Editing a nanobody against alkylmercury lyase

Target, alkylmercury lyase from Actinomycetes: MEIELAVVPDCPNAEAARQVLRQALAEIELDGAALVTRVVSSEAEAREIGFVGSPSIRFNGQDPFVEPGQQVGLSCRMYRTPAGLRGVPGVQAVRQALLDALTAESP

Starting nanobody: QVQLVESGGGLVQAGGSLRLSCAASRSVLSLYLIGWYRQAPGKQRELVADITRGGNTFYADSVKGRFTIARDNAKNTAYLQMNSLKPEDTAVYYCNAINLSRPGGNLWGQGTQVTVSS

A model of the two together, with the target as the first chain:
Amino acid sequence: MEIELAVVPDCPNAEAARQVLRQALAEIELDGAALVTRVVSSEAEAREIGFVGSPSIRFNGQDPFVEPGQQVGLSCRMYRTPAGLRGVPGVQAVRQALLDALTAESP
Amino acid sequence: QVQLVESGGGLVQAGGSLRLSCAASRSVLSLYLIGWYRQAPGKQRELVADITRGGNTFYADSVKGRFTIARDNAKNTAYLQMNSLKPEDTAVYYCNAINLSRPGGNLWGQGTQVTVSS
């Protein structure tokens, strides 16, 4: 499992997003997962990887929070959370996306 | 191996209450993130509520204020108290326990049917 935090240079939400990722990993006892940060600094790179704004969280190269109609670009991104619109996704949402990527559902 | 067994499902009138239980076969439930999921016919399984090892809870918007998740580590059991039930709560409810630092650390029960009549 590759876990990537993609951000624009000097993203004000980068550390908050990193903390959400680390908390989600800790809640499922997934210690030692590789977490890398990628700085996306050009529109060409954004198009290449499908980057729809900063910060983006990617599992095995895929962003689980992309919604239909979102545009590739270097803009700031907003997430719907139980507490309203925020610059980072909620911890539970990240945890669920991790579980969906890592585990098969039963039955 | 740890097994999860759900109980407490059944038929209830709209506005009524049920309490679901999830008992683990070994005294290790305190090591797990516990979740309740539900799946109605023809629909995807959805998270209803979960509770971390530290006791922090989450509820889906559709059940917030009506359902309460709890854990009793001394009894090795987790609960879902369901109040003010609606016909749209009708589903099979599954208990899930997660600890990915352990082999086979994603455990599911077999489910218990909840049916809410109008």

The site comprised two helical stretches of the target, one bearing E27 and I28, the other Q92, R95, Q96, L99, L102 and T103, along with loop residues M1, E29, L30 and E105 to P107. It offered a hydrophobic patch bordered by polar and charged groups. Numbering is sequential along each chain and follows no antibody scheme. All structures and outcomes here were computed, with none measured experimentally.

1. The first round combined F58N in CDR2 with L100V and N106V in CDR3. F58 had rested against target Q92, L100 had touched target I28 and L30 with a backbone hydrogen bond to I28, and N106 had grazed target T103. Predicted engagement of the target intensified greatly, and this became the working design. In a shifted pose, N58 hydrogen-bonded to target Q92 and lay against R95, V100 met target L102, and both V106 and binder I98 contacted target T103. This round alone could not divide the credit.

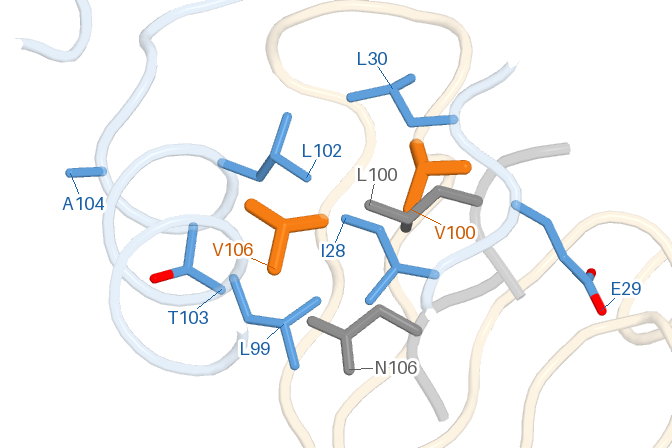
L100V and N106V near target I28, L30, L102 and T103, with old side chains gray, new ones orange and target residues blue. The close-ups each come from a single predicted structure, whose polar contacts are dashed; a bond that most other predictions lack is treated as absent in the text.

2. N58T replaced the asparagine that contacted target Q92 and R95. Carrying it, the binder was impaired in modelled binding, and the edit was dropped. T58 hydrogen-bonded to R95 instead of Q92, the pose moved, and the binder lost contacts with target L99 and Q96. The shorter, branched side chain may have favored a position that fitted the helix less well.

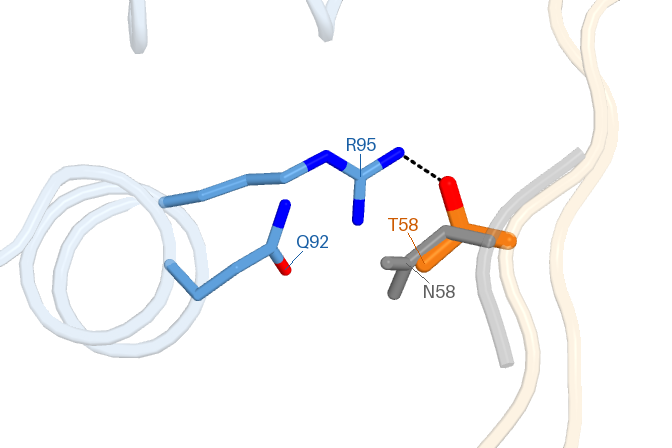
N58T beside target Q92 and R95.

3. T52S, V100F and P103E came together. T52 had hydrogen-bonded to target E29, V100 had touched target L102, and P103 had touched target E105. This binder was predicted to underperform the working design badly and was discarded. No reliable pose emerged, so contacts could not explain the result.

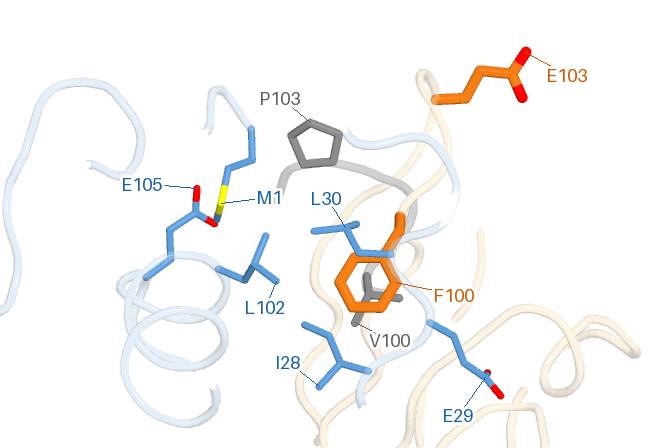
V100F and P103E near target M1, L30, L102 and E105.

4. G105N changed a CDR3 glycine with no lasting target contact. The computed bond with the target was stronger than in the working design, and the edit was kept. N105 made no steady contact either, but binder P103 now leaned on target L102, and binder G104 formed a backbone hydrogen bond with it. Replacing a flexible glycine probably steadied the loop.

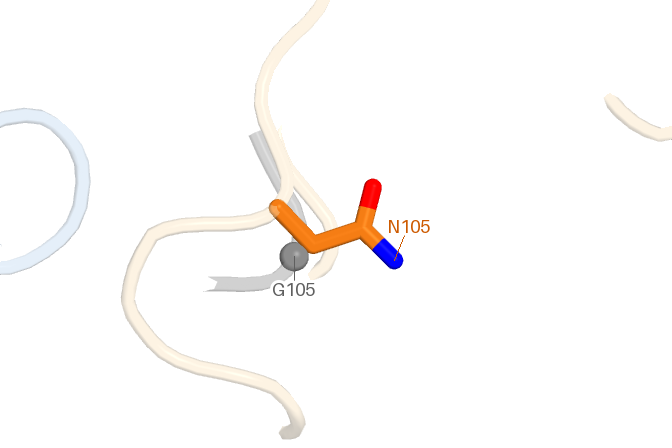
G105N, with no target residue near enough to draw.

5. N58F, V100L and V106N restored three starting residues, replacing side chains that touched target R95, L102 and T103 respectively. Adding these edits was expected to make binding far weaker, so they were dropped. F58 lay against target Q92 and R95, L100 moved to target L30, and N106 made only glancing contacts. The hydrogen bonds to target Q96 and L102 disappeared, suggesting a poorer fit along that helix.

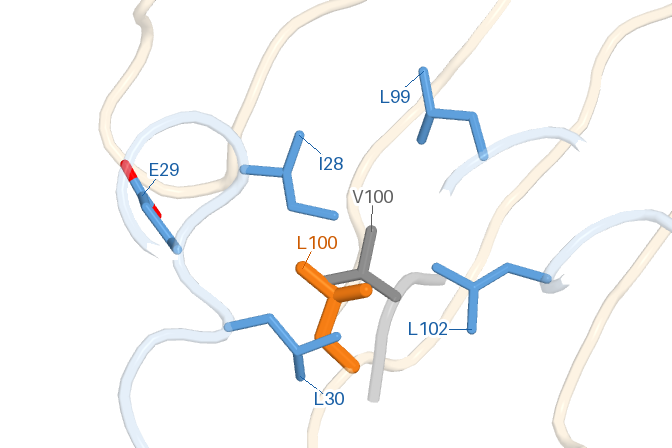
V100L among target I28, E29, L30, L99 and L102.

6. L33M altered the CDR1 leucine nestled against target I28 and L99. Predicted engagement waned, and leucine stayed. M33 reached the same pair, but binder Y37 lost its hydrogen bond to target Q96, and binder I98 left target L99. Leucine's branched shape perhaps supported the surrounding packing better.

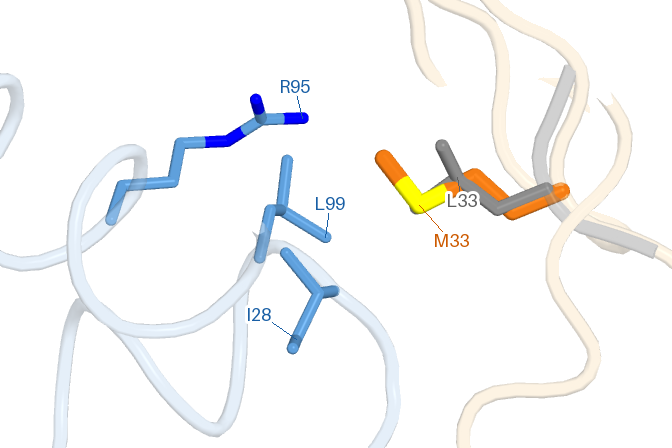
L33M beside target I28, R95 and L99.

7. T52D, G54F and N58D all changed CDR2. T52 and the G54 backbone had hydrogen-bonded to target E29, while N58 had rested on target R95. Carrying these edits, the binder was severely impaired in predicted binding, and none was retained. There was no dependable pose. An acid or a bulky ring near E29 could have been responsible, but neither was tested alone.

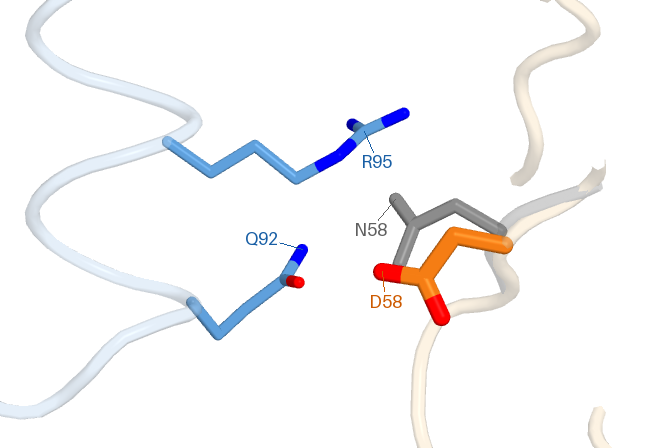
N58D near target Q92 and R95, with the variant laid onto the earlier design's pose.

8. G104N replaced the CDR3 glycine whose backbone bonded to that of target L102. The binder with this edit fell far below the working design in modelled binding and was set aside. N104 had no stable contact, and the shifted pose also lost the bond to target Q96. The loop likely needed a backbone conformation that glycine adopts most easily.

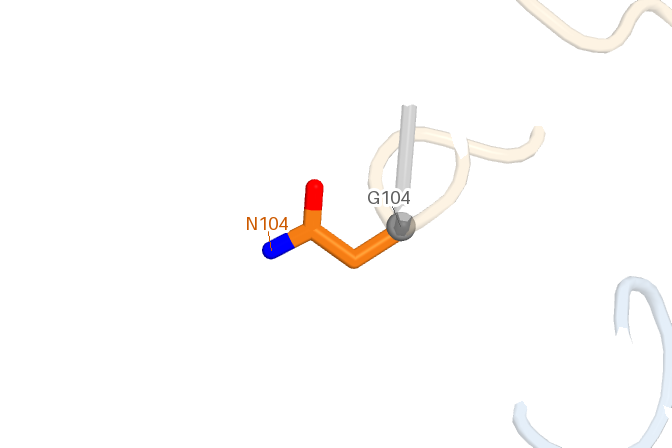
G104N, with the old binder laid onto the new pose and no target residue near enough to draw.

9. L33A shortened the side chain touching target I28 and L99. In this variant, the predicted bond with the target was far weaker, so L33 remained. No trustworthy pose was found. A methyl group was presumably too small to cover the hydrophobic patch.

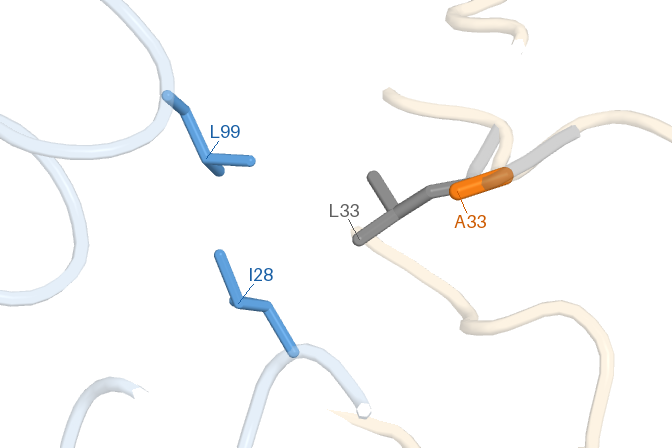
L33A near target I28 and L99, with the variant laid onto the earlier design's pose.

10. V106N, now alone, replaced the valine against target T103. The edit was expected to weaken binding and was not kept. N106 still touched T103, and binder R53 gained a backbone hydrogen bond to target E29, so the contacts did not explain the loss. Valine may simply have suited threonine's methyl group better than a polar amide did.

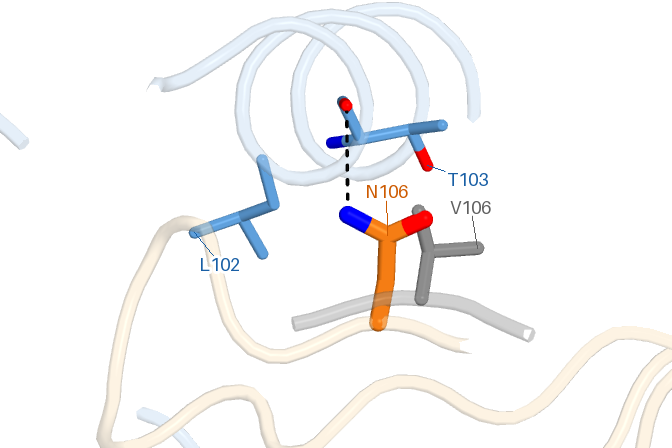
V106N beside target L102 and T103.

11. L33F, P103G and G104N were combined. L33 had touched target I28 and L99, P103 had touched target M1, L102 and E105, and G104 had bonded to the L102 backbone. Computed engagement waned sharply, and the working design stood. In a shifted pose, F33 kept leucine's partners, G103 had no steady contact, and N104 touched L102 without the hydrogen bond. G104N had been harmful alone, leaving the other edits' share unclear.

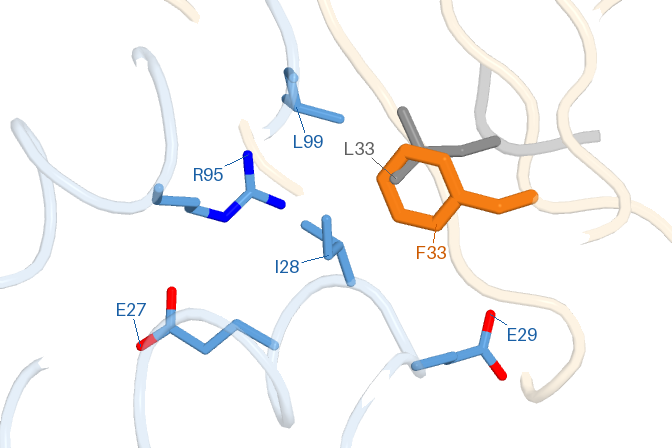
L33F among target E27, I28, E29, R95 and L99.

12. D50E lengthened the CDR2 acid that formed a salt bridge with target R95. Carrying it, the binder was greatly impaired in predicted binding, so aspartate stayed. The variant could not be placed with confidence. Since the charge was unchanged, the bridge probably depended on aspartate's shorter reach.

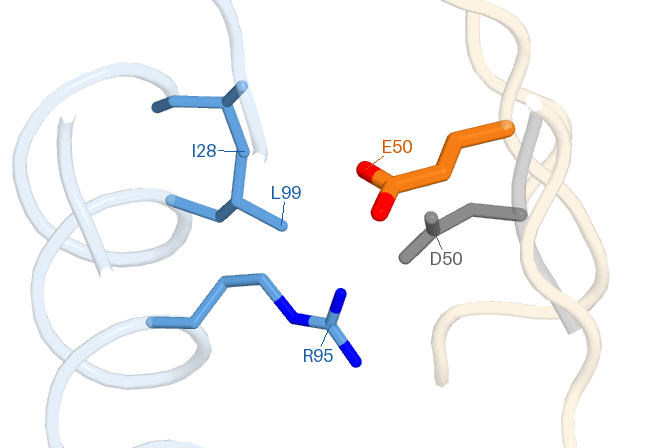
D50E near target I28, R95 and L99.

13. N56K, N58L and V106E came next. N56 in CDR2 had hydrogen-bonded to target E29, N58 had touched target R95, and V106 had touched target T103. This binder was predicted to underperform the working design and was dropped. K56 bonded to the backbone of target A26, L58 lay against target Q92 and R95, and E106 stayed on T103. Lost contacts with target L99 and Q96 may explain the decline, though no single edit could be blamed.

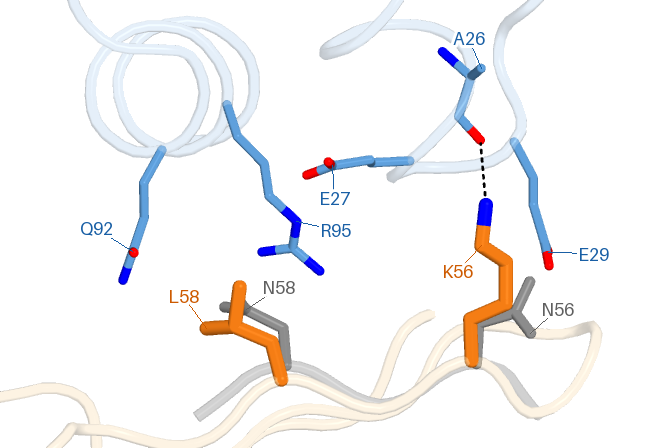
N58L and N56K near target A26, E29, Q92 and R95.

14. V100F alone enlarged the residue against target L102. The modelled bond with the target was much weaker than in the working design, and valine was retained. F100 reached target I28, L30 and L102, but binder I98 left target L99, and binder P103 and G104 lost their hold on L102. The ring apparently gained its contacts by displacing the rest of CDR3.

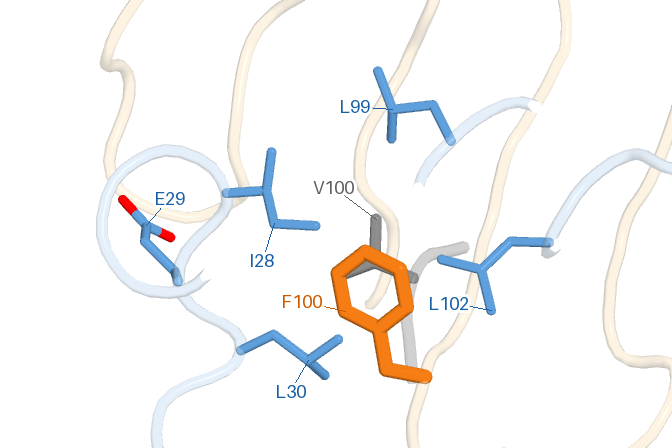
V100F among target I28, E29, L30, L99 and L102.

15. T52V swapped a hydroxyl for a methyl on the threonine that touched and hydrogen-bonded to target E29. Adding it was expected to make binding tighter, and it joined the working design. V52 still rested on E29, while the backbone of binder R53 gained a hydrogen bond to that glutamate. Valine plausibly preserved the shape while sparing the cost of stripping water from a hydroxyl.

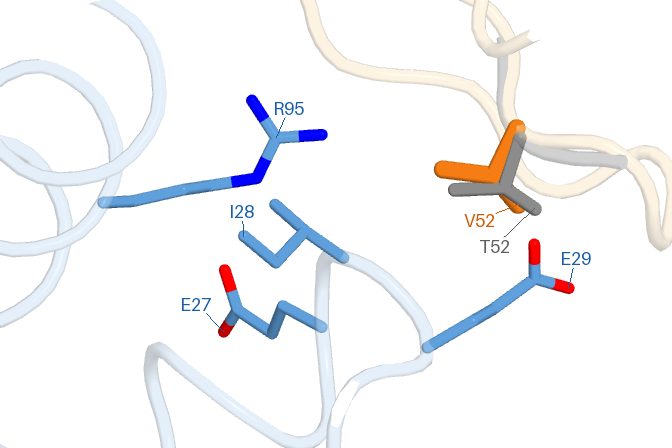
T52V near target E27, I28, E29 and R95.

16. R53Y replaced the CDR2 arginine whose backbone bonded to target E29. Predicted engagement waned steeply, and arginine was kept. No reliable pose was available to show why, though a positive charge near target E27 and E29 may have mattered.

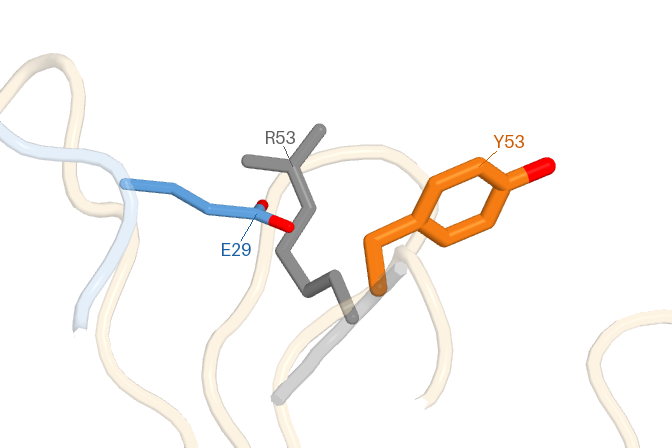
R53Y beside target E29.

The best design came from round 15 and carried T52V, F58N, L100V, G105N and N106V. It was predicted to bind far better than the start, with a confidently modelled interface.

Final nanobody: QVQLVESGGGLVQAGGSLRLSCAASRSVLSLYLIGWYRQAPGKQRELVADIVRGGNTNYADSVKGRFTIARDNAKNTAYLQMNSLKPEDTAVYYCNAINVSRPGNVLWGQGTQVTVSS

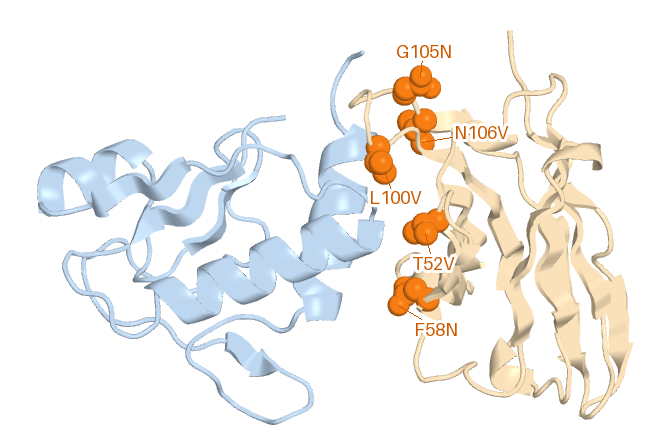
The final complex, with the target pale blue, the binder pale orange and side chains that differ from the start as orange spheres.

The predictions favored a closely fitted hydrophobic center: binder L33 on target I28 and L99, binder I98 on target L99 and T103, binder V100 on target L30 and L102, and binder V106 on target T103. Binder P103 and G104 held CDR3 against target L102, apparently helped by asparagine at 105.

Around that center, they favored binder D50 paired with target R95, and hydrogen bonds from binder N58 and Y37 to target Q92 and Q96 respectively. Target E29 was best met by binder V52 and the backbone of R53 and G54. In the binder, they argued against shrinking or reshaping L33, lengthening D50, placing tyrosine at 53, threonine at 58, phenylalanine at 100 or asparagine at 106, and giving up glycine at 104.